# Mutating a nanobody against HisH

The target was imidazole glycerol phosphate synthase subunit HisH from Rothia.

Target sequence: MPVPAEPTPAATTPVETESVQNAQTARPVVAVLGEPGTRGALVKLLQDAGADVIVTAVPDQLREADGMVVAGGASSLEAYEDLKAKDAERVIGRRVAGGRPVLAAGAALSCLFDSVTVEHPQMGQVQVQCMGEWPGESVELSARDLAPGASALRSSSDSTLLKDLEGEAHFKSEHGVFEWAFDQSIEYIAPPAVTWTVTEPAYIAAVENGPLTAVQFCPVGSGELGAEFMRRWVESLAVTGRLSSESLSSGDSATAAGGN

Starting nanobody, numbered sequentially: QLQLQESGPGLVKPSETLSLTCTVSGGPILRVIYVLSWIRQPPGKGLEWIGHINHGASTKYNPSLKNRVTISVDTSKNQFSLKLSSVTAADTAVYYCARFDLVTGEEESRGQGTLVTVSS

A model of the two together, with the target as the first chain:
Amino acid sequence: MPVPAEPTPAATTPVETESVQNAQTARPVVAVLGEPGTRGALVKLLQDAGADVIVTAVPDQLREADGMVVAGGASSLEAYEDLKAKDAERVIGRRVAGGRPVLAAGAALSCLFDSVTVEHPQMGQVQVQCMGEWPGESVELSARDLAPGASALRSSSDSTLLKDLEGEAHFKSEHGVFEWAFDQSIEYIAPPAVTWTVTEPAYIAAVENGPLTAVQFCPVGSGELGAEFMRRWVESLAVTGRLSSESLSSGDSATAAGGN
Amino acid sequence: QLQLQESGPGLVKPSETLSLTCTVSGGPILRVIYVLSWIRQPPGKGLEWIGHINHGASTKYNPSLKNRVTISVDTSKNQFSLKLSSVTAADTAVYYCARFDLVTGEEESRGQGTLVTVSS
Repeated sequence: MPVPAEPTPAATTPVETESVQNAQTARPVVAVLGEPGTRGALVKLLQDAGADVIVTAVPDQLREADGMVVAGGASSLEAYEDLKAKDAERVIGRRVAGGRPVLAAGAALSCLFDSVTVEHPQMGQVQVQCMGEWPGESVELSARDLAPGASALRSSSDSTLLKDLEGEAHFKSEHGVFEWAFDQSIEYIAPPAVTWTVTEPAYIAAVENGPLTAVQFCPVGSGELGAEFMRRWVESLAVTGRLSSESLSSGDSATAAGGN
Repeated sequence: QLQLQESGPGLVKPSETLSLTCTVSGGPILRVIYVLSWIRQPPGKGLEWIGHINHGASTKYNPSLKNRVTISVDTSKNQFSLKLSSVTAADTAVYYCARFDLVTGEEESRGQGTLVTVSS
């Protein structure tokens, strides 16, 4: 070894210089699905976690980012409507199939299951099809005598993102998934790690399934627990160079200057 | 400004199939947050829900009519339709297509309605 790894020395060794430059350039680029200029608190949280961030609906940018984030608020139906309006389903599917990270947060977690069921005053229960990445149904919290709010988490020992985190997560979503129906056959992708709320009944707070991570809580609204979760997720990203912060700046310059 | 407009024959013979089409303009016909519905108002009575179809083409029908009702969608024409089989005089009504918002629980829009008379 060097060393790598080596620092810049009067001393000696060029390996520190390489290591320092690699660390300096090792910030992953995270694409947040949305309109440019929006999502400010989420952008800041990701930046504080060590990412360079773009807010975009451009498919190539979503595809080439080191990580992709989709976040929803209170309504799972509005989250899914937005995801479809931006044509993001195909990008999510391709990223996951290619082993490339996706984080779904808040009401967006429900979009990954088979369906969302809502209670309509005139039509009763209405089941709305979603992406079906995981089997199961998202239902209204009020149907189980629950409401959005704070809960401590009960993490799987296999969780890498939430294990040993203390405090409460804050949930804004009006829906939850009360059963994990995924067939955990014994084969060789790391098994999904499921984190639960401590409410009665409990519902899914998070799923970690290879490149696909989903959390029902709002990381922005969850204080230090949310910040540490996001640091761990960003740290798990590989920096591929497919989309760089420098190329993002060039795009803006070209547009403004007409290419001069 | 979404607009809905019913079309179809105004007169249908007993035992035949009533067939109506709703043309949607001003936006895409299928949206996650909406369902597309058929409702009717028989003379001198209140509104009766017939059924709906959602963005995944899943249908739900009024149990009192379900054996006779088919609702379908043609996205290429931005239209959805109602077929009601084996009609009788009791099926005489003003028929409306409507769009309901699943997030707010409210009726978002409704067509002007079309009278269908079942008569020999």

Every structure and verdict on binding here came from prediction, not measurement.

## Step 1: p.Ile33Val, p.Gly56Glu, p.Phe100Leu, p.Gly105Arg

Together, these mutations ranked lower than the starting design. The binder's Arg105 reached target Val118, Glu119 and Pro121 and formed a salt bridge with Glu140. Binder Val33 added target Glu78, Leu100 stayed against target Met123, and Glu56 only grazed target Gln129, as glycine had. These contacts did not explain the drop.

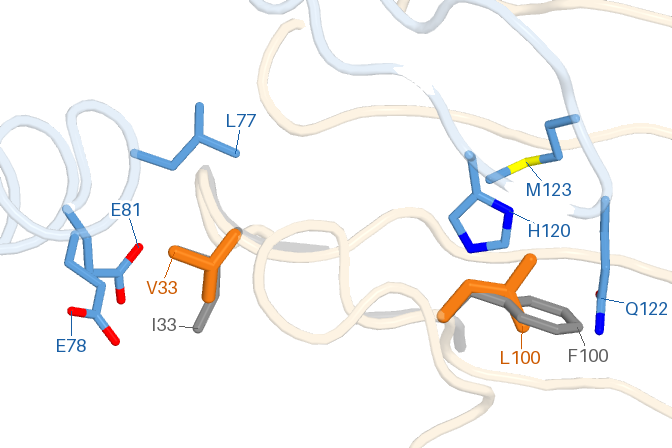
p.Ile33Val and p.Phe100Leu near target Leu77, Glu81 and Met123, with old side chains gray, new ones orange and target residues blue. Only one of the repeated predictions is pictured each time, with dashes for its possible hydrogen bonds; the text counts only contacts that most of the models share.

## Step 2: p.Val103Asn

This single mutation ranked far lower. In the binder's CDR3 loop, Val103 had rested on Leu77 and Glu78 of a target helix; with asparagine, the nanobody could not be placed reliably. A polar amide probably made a poor partner for the nonpolar leucine.

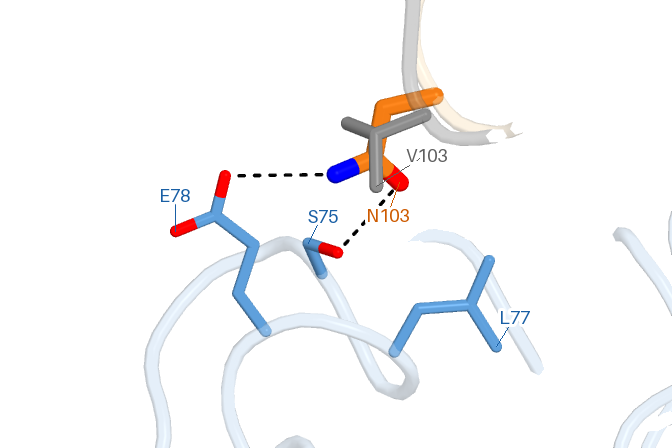
p.Val103Asn beside target Ser75, Leu77 and Glu78.

## Step 3: p.Arg31Gln, p.Gly56Ser, p.Leu102Trp, p.Val103Arg

The combination ranked far lower than the start and yielded no dependable complex. Glutamine removed the charge that had paired binder Arg31 with target Glu81, while tryptophan and arginine added bulk where binder Leu102 and Val103 had met target Leu77. Either effect could have contributed.

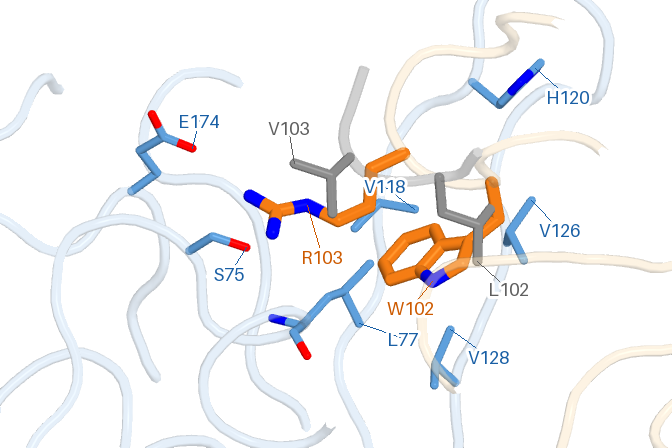
p.Leu102Trp and p.Val103Arg overlaid on the earlier pose, near target Leu77, Val118 and Val126.

## Step 4: p.Val35Ala

With alanine at this CDR1 position, the design ranked higher and became the best design so far. Both valine and alanine touched target Met123, which also lay against binder Trp49, His52 and Phe100. The smaller side chain may have given the methionine more room among those rings.

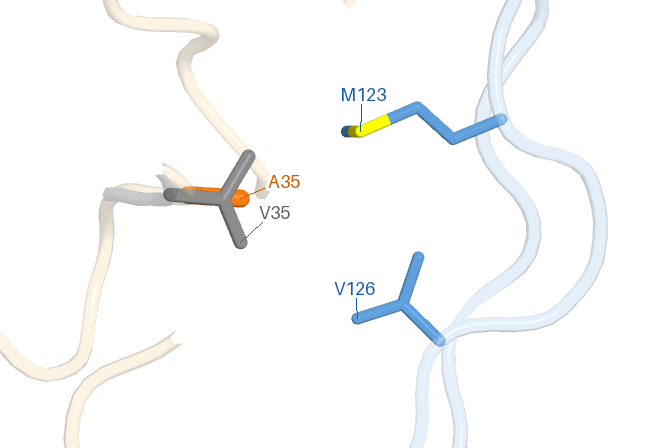
p.Val35Ala with target Met123 and Val126.

## Step 5: p.Arg31Lys, p.Ile33His, p.Asp101His, p.Val103Lys

Against the Ala35 design, this set ranked far lower, and its placement was uncertain. Binder Ile33 and Val103 had both covered target Leu77, so exchanging them for polar or charged residues plausibly spoiled a hydrophobic patch. No single mutation could be blamed.

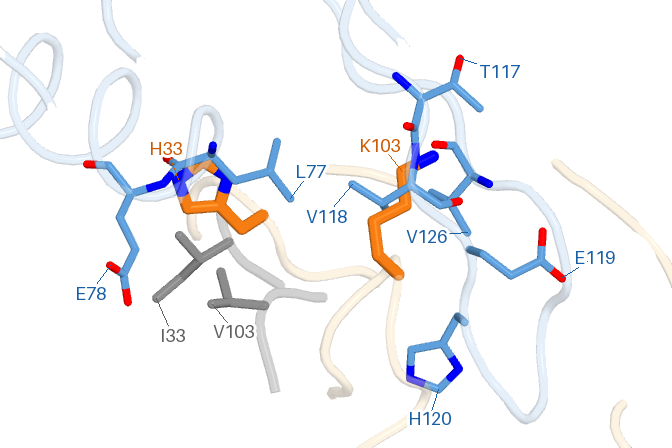
p.Ile33His and p.Val103Lys overlaid on the earlier pose, near target Leu77, Glu78 and Val118.

## Step 6: p.Arg31Lys, p.Val32Tyr, p.Ile33Val, p.Leu102Val

This variant also ranked far lower, with no trustworthy binding arrangement. Binder Val32 had nestled among target Leu77, Tyr80, Glu81 and Lys84, where a tyrosine ring may not have fitted. Shortening binder Leu102 might also have loosened its hold on target Leu77, Val118 and Val126.

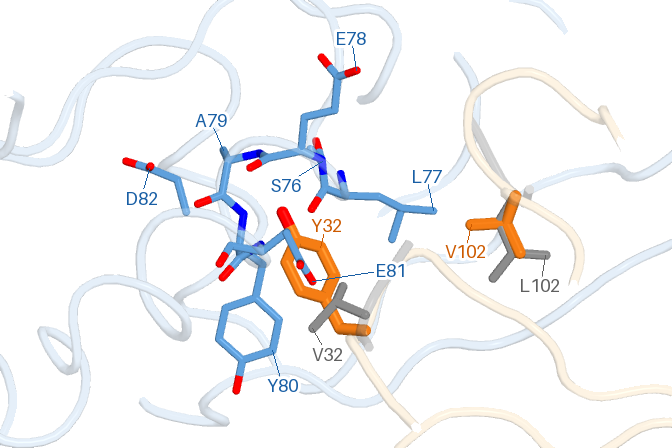
p.Val32Tyr and p.Leu102Val overlaid on the earlier pose, near target Leu77, Tyr80 and Glu81.

## Step 7: p.Ser37Ala, p.Asn54Thr, p.Gly56Ser, p.Phe100Tyr

These mutations ranked higher, and all were carried forward. In CDR2, Ser56 lay against target Gln129 and hydrogen-bonded to it, where glycine had only brushed it. Binder Thr54 gave up asparagine's bond to the target Gln127 backbone, and Ala37, like serine, scarcely reached target Met123.

Binder Tyr100 kept target His120 and Met123 but lost Gln122, while binder Gly105 gained a backbone hydrogen bond to His120. The new bonds may have outweighed the losses, but the credit belonged to the set.

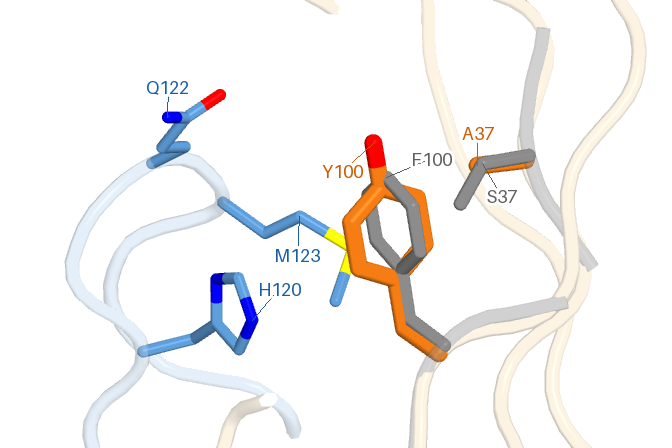
p.Phe100Tyr and p.Ser37Ala with target His120, Gln122 and Met123.

## Step 8: p.Ser56Asp

Aspartate ranked about level with the best design so far, so serine stayed. Binder Asp56 still touched target Gln129 but lost the hydrogen bond, suggesting that this bond alone was not decisive.

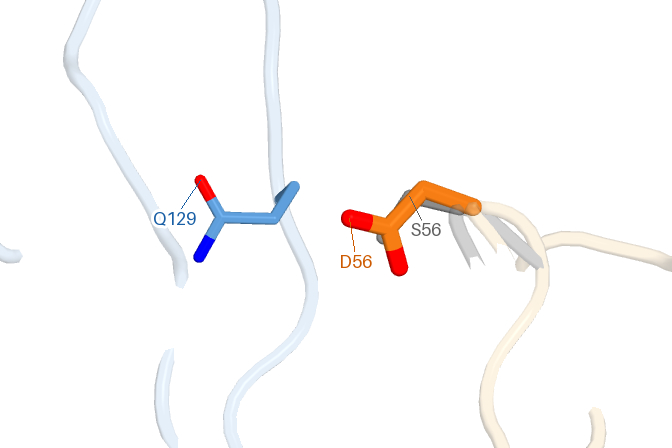
p.Ser56Asp beside target Gln129.

## Step 9: p.Arg31Lys, p.Ile33Asn, p.Ser56Thr, p.Lys60Asn

The resulting design ranked far lower, and the nanobody shifted on the target. Binder Lys31 did not keep arginine's salt bridge to target Glu81. Ile33 had touched the target helix, but Asn33 sat against the strand at Val128 and Gln129. Binder Val32 lost target Leu77 and Tyr80 and its backbone bond to Glu81. New contacts elsewhere apparently could not make up for CDR1's loosened hold on the helix.

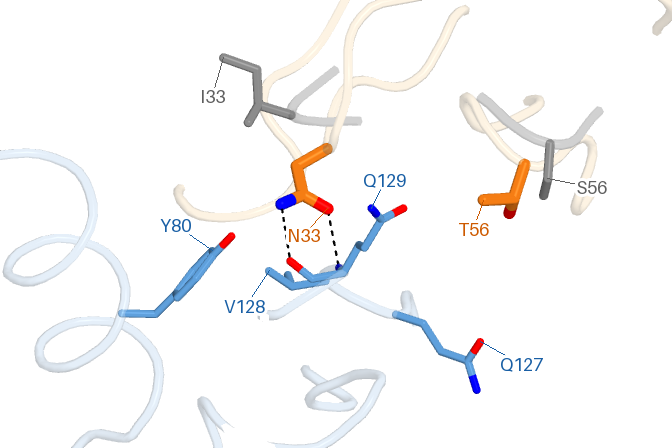
p.Ile33Asn and p.Ser56Thr near target Tyr80, Val128 and Gln129, with the old binder overlaid on the new pose.

## Step 10: p.Val32Asn, p.His55Gly, p.Lys60Gly, p.Val103Met

This group ranked far lower too. Unlike the valines they replaced, neither Asn32 nor Met103 of the binder lay against target Leu77. The glycines removed side chains that had hydrogen-bonded to the target backbone at Gln129 and Gln125. Binder Ser56 and Ser58 found new bonds to that strand, evidently too little to compensate.

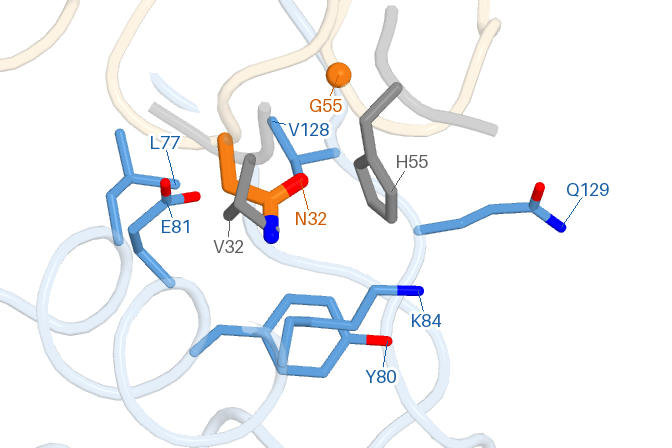
p.Val32Asn and p.His55Gly near target Tyr80, Glu81, Lys84 and Gln129.

## Step 11: p.Ser58Thr

The ranking hardly moved, and the mutation was not kept. Neither side chain at this CDR2 position made lasting contact with the target, so the extra methyl group probably had little to act on.

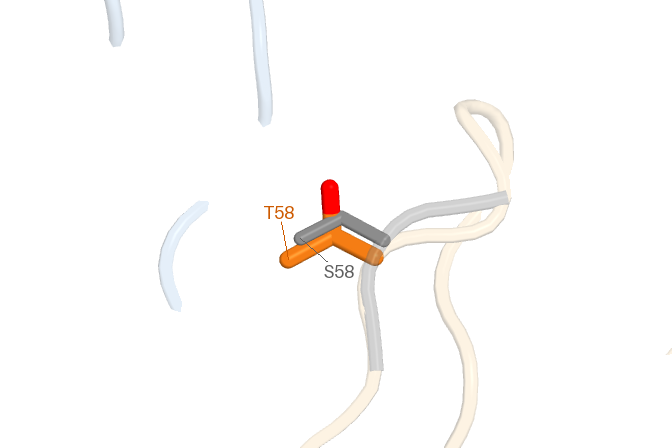
p.Ser58Thr, with no target residue near enough to draw.

## Step 12: p.Arg31Tyr, p.Leu102Phe, p.Val103Thr, p.Gly105Ile

With these mutations the nanobody ranked far lower and had no reliable placement. Tyrosine could not replace binder Arg31's charge opposite target Glu81. In CDR3, a rigid ring and a polar hydroxyl may have disturbed the fit around target Leu77, though the individual effects could not be separated.

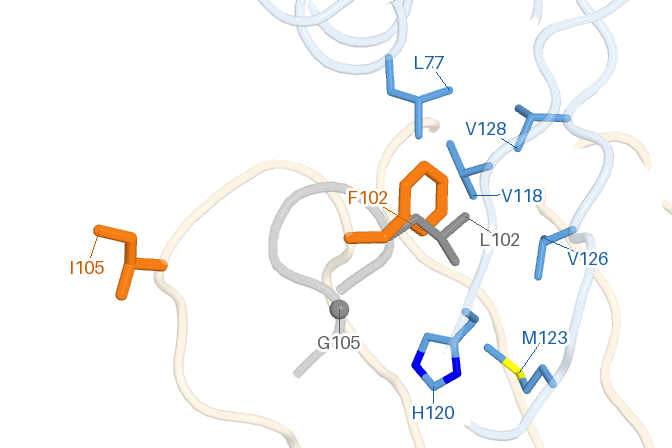
p.Leu102Phe and p.Gly105Ile overlaid on the earlier pose, near target Leu77, Val118, His120 and Val126.

## Step 13: p.Ile33Val

On its own, this mutation ranked about the same and was not adopted. Binder Val33 met target Leu77, Glu78 and Glu81, as isoleucine had. A new backbone hydrogen bond to Glu81, and a bond from binder Tyr100 to target Gln122, brought no clear benefit.

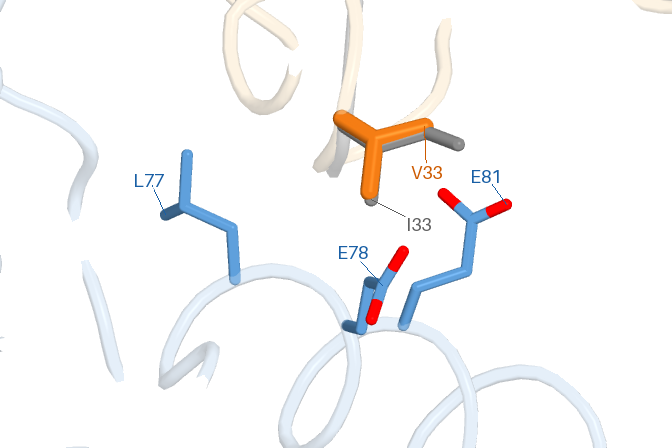
p.Ile33Val against target Leu77, Glu78 and Glu81.

## Step 14: p.Ile33Val, p.Gly105Leu

The pair ranked higher and became the best design so far. Binder Leu105 retained the backbone bond to target His120 and added side-chain contact with His120 and Pro121, although binder Leu102 lost target Val118. Val33 kept isoleucine's partners and had been neutral alone, so the gain pointed to leucine, probably because it covered loop surface that glycine could not.

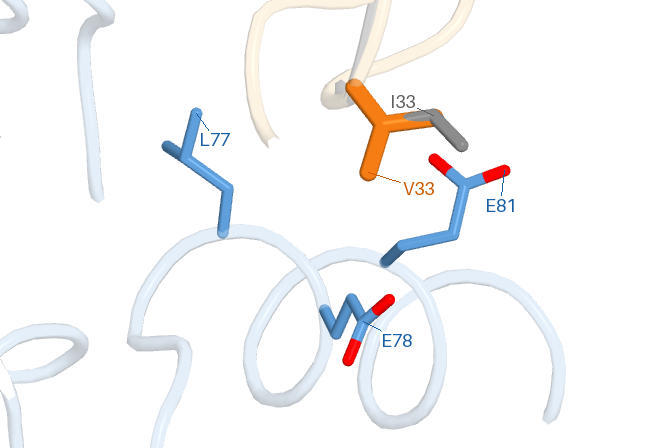
p.Ile33Val with target Leu77, Glu78 and Glu81.

## Step 15: p.Leu30Asp, p.Val33Ile, p.Thr54Val, p.Tyr100Asp

This set ranked far lower, giving no credible complex. Aspartate at binder position 100 replaced the ring lying on target His120 and Met123 with a short, charged group, a plausible but unisolated cause. Binder Leu30 and Thr54 had made little or no contact, and Ile33 had been tolerated earlier.

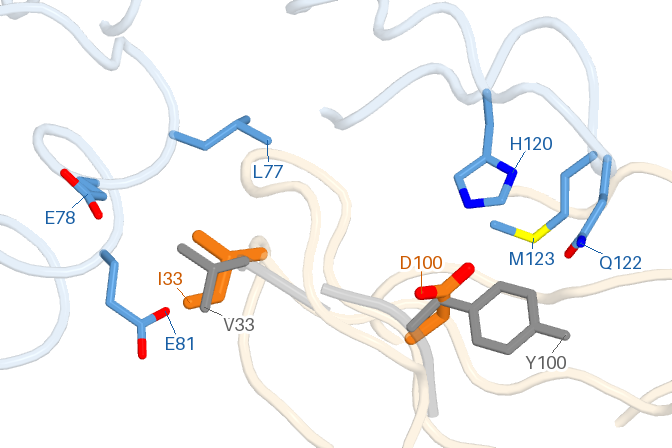
p.Tyr100Asp and p.Val33Ile overlaid on the earlier pose, near target Leu77, Glu81, His120 and Met123.

## The final design

The design from step 14 was the best overall, ranking far higher than the start with a confidently predicted interface. It carried p.Ile33Val, p.Val35Ala, p.Ser37Ala, p.Asn54Thr, p.Gly56Ser, p.Phe100Tyr and p.Gly105Leu.

Final sequence: QLQLQESGPGLVKPSETLSLTCTVSGGPILRVVYALAWIRQPPGKGLEWIGHITHSASTKYNPSLKNRVTISVDTSKNQFSLKLSSVTAADTAVYYCARYDLVTLEEESRGQGTLVTVSS

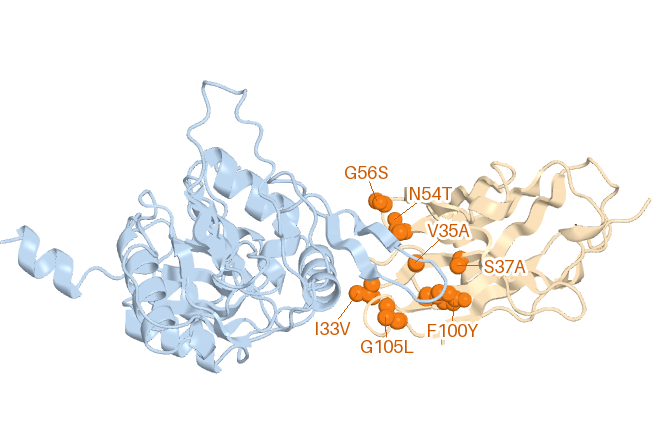
The final complex, with the target pale blue, the binder pale orange and side chains that differ from the start as orange spheres.

## What this target wants from a binder

Along the target helix from Leu77 to Lys84, the predictions favored aliphatic binder side chains: Val32, valine or isoleucine at 33, Leu102 and Val103, with Arg31 opposite target Glu81. Every variant that altered binder position 31, 32, 102 or 103 ranked far lower, though only 103 was tested alone.

At the target loop from His120 to Met123, they favored a small residue at binder position 35, an aromatic ring at 100 and leucine at 105, with binder Trp49 and His52 also meeting Met123. Along the target strand, the binder's polar His55, Ser56 and Lys60 supplied hydrogen bonds to Gln129 and Gln125, although aspartate served about as well at 56.

The predictions argued most directly against asparagine at binder position 103. Combined mutations also cautioned against polar or bulky replacements around target Leu77, losing binder Arg31, stripping the CDR2 hydrogen-bond donors, and putting a charge in place of the ring beside target Met123.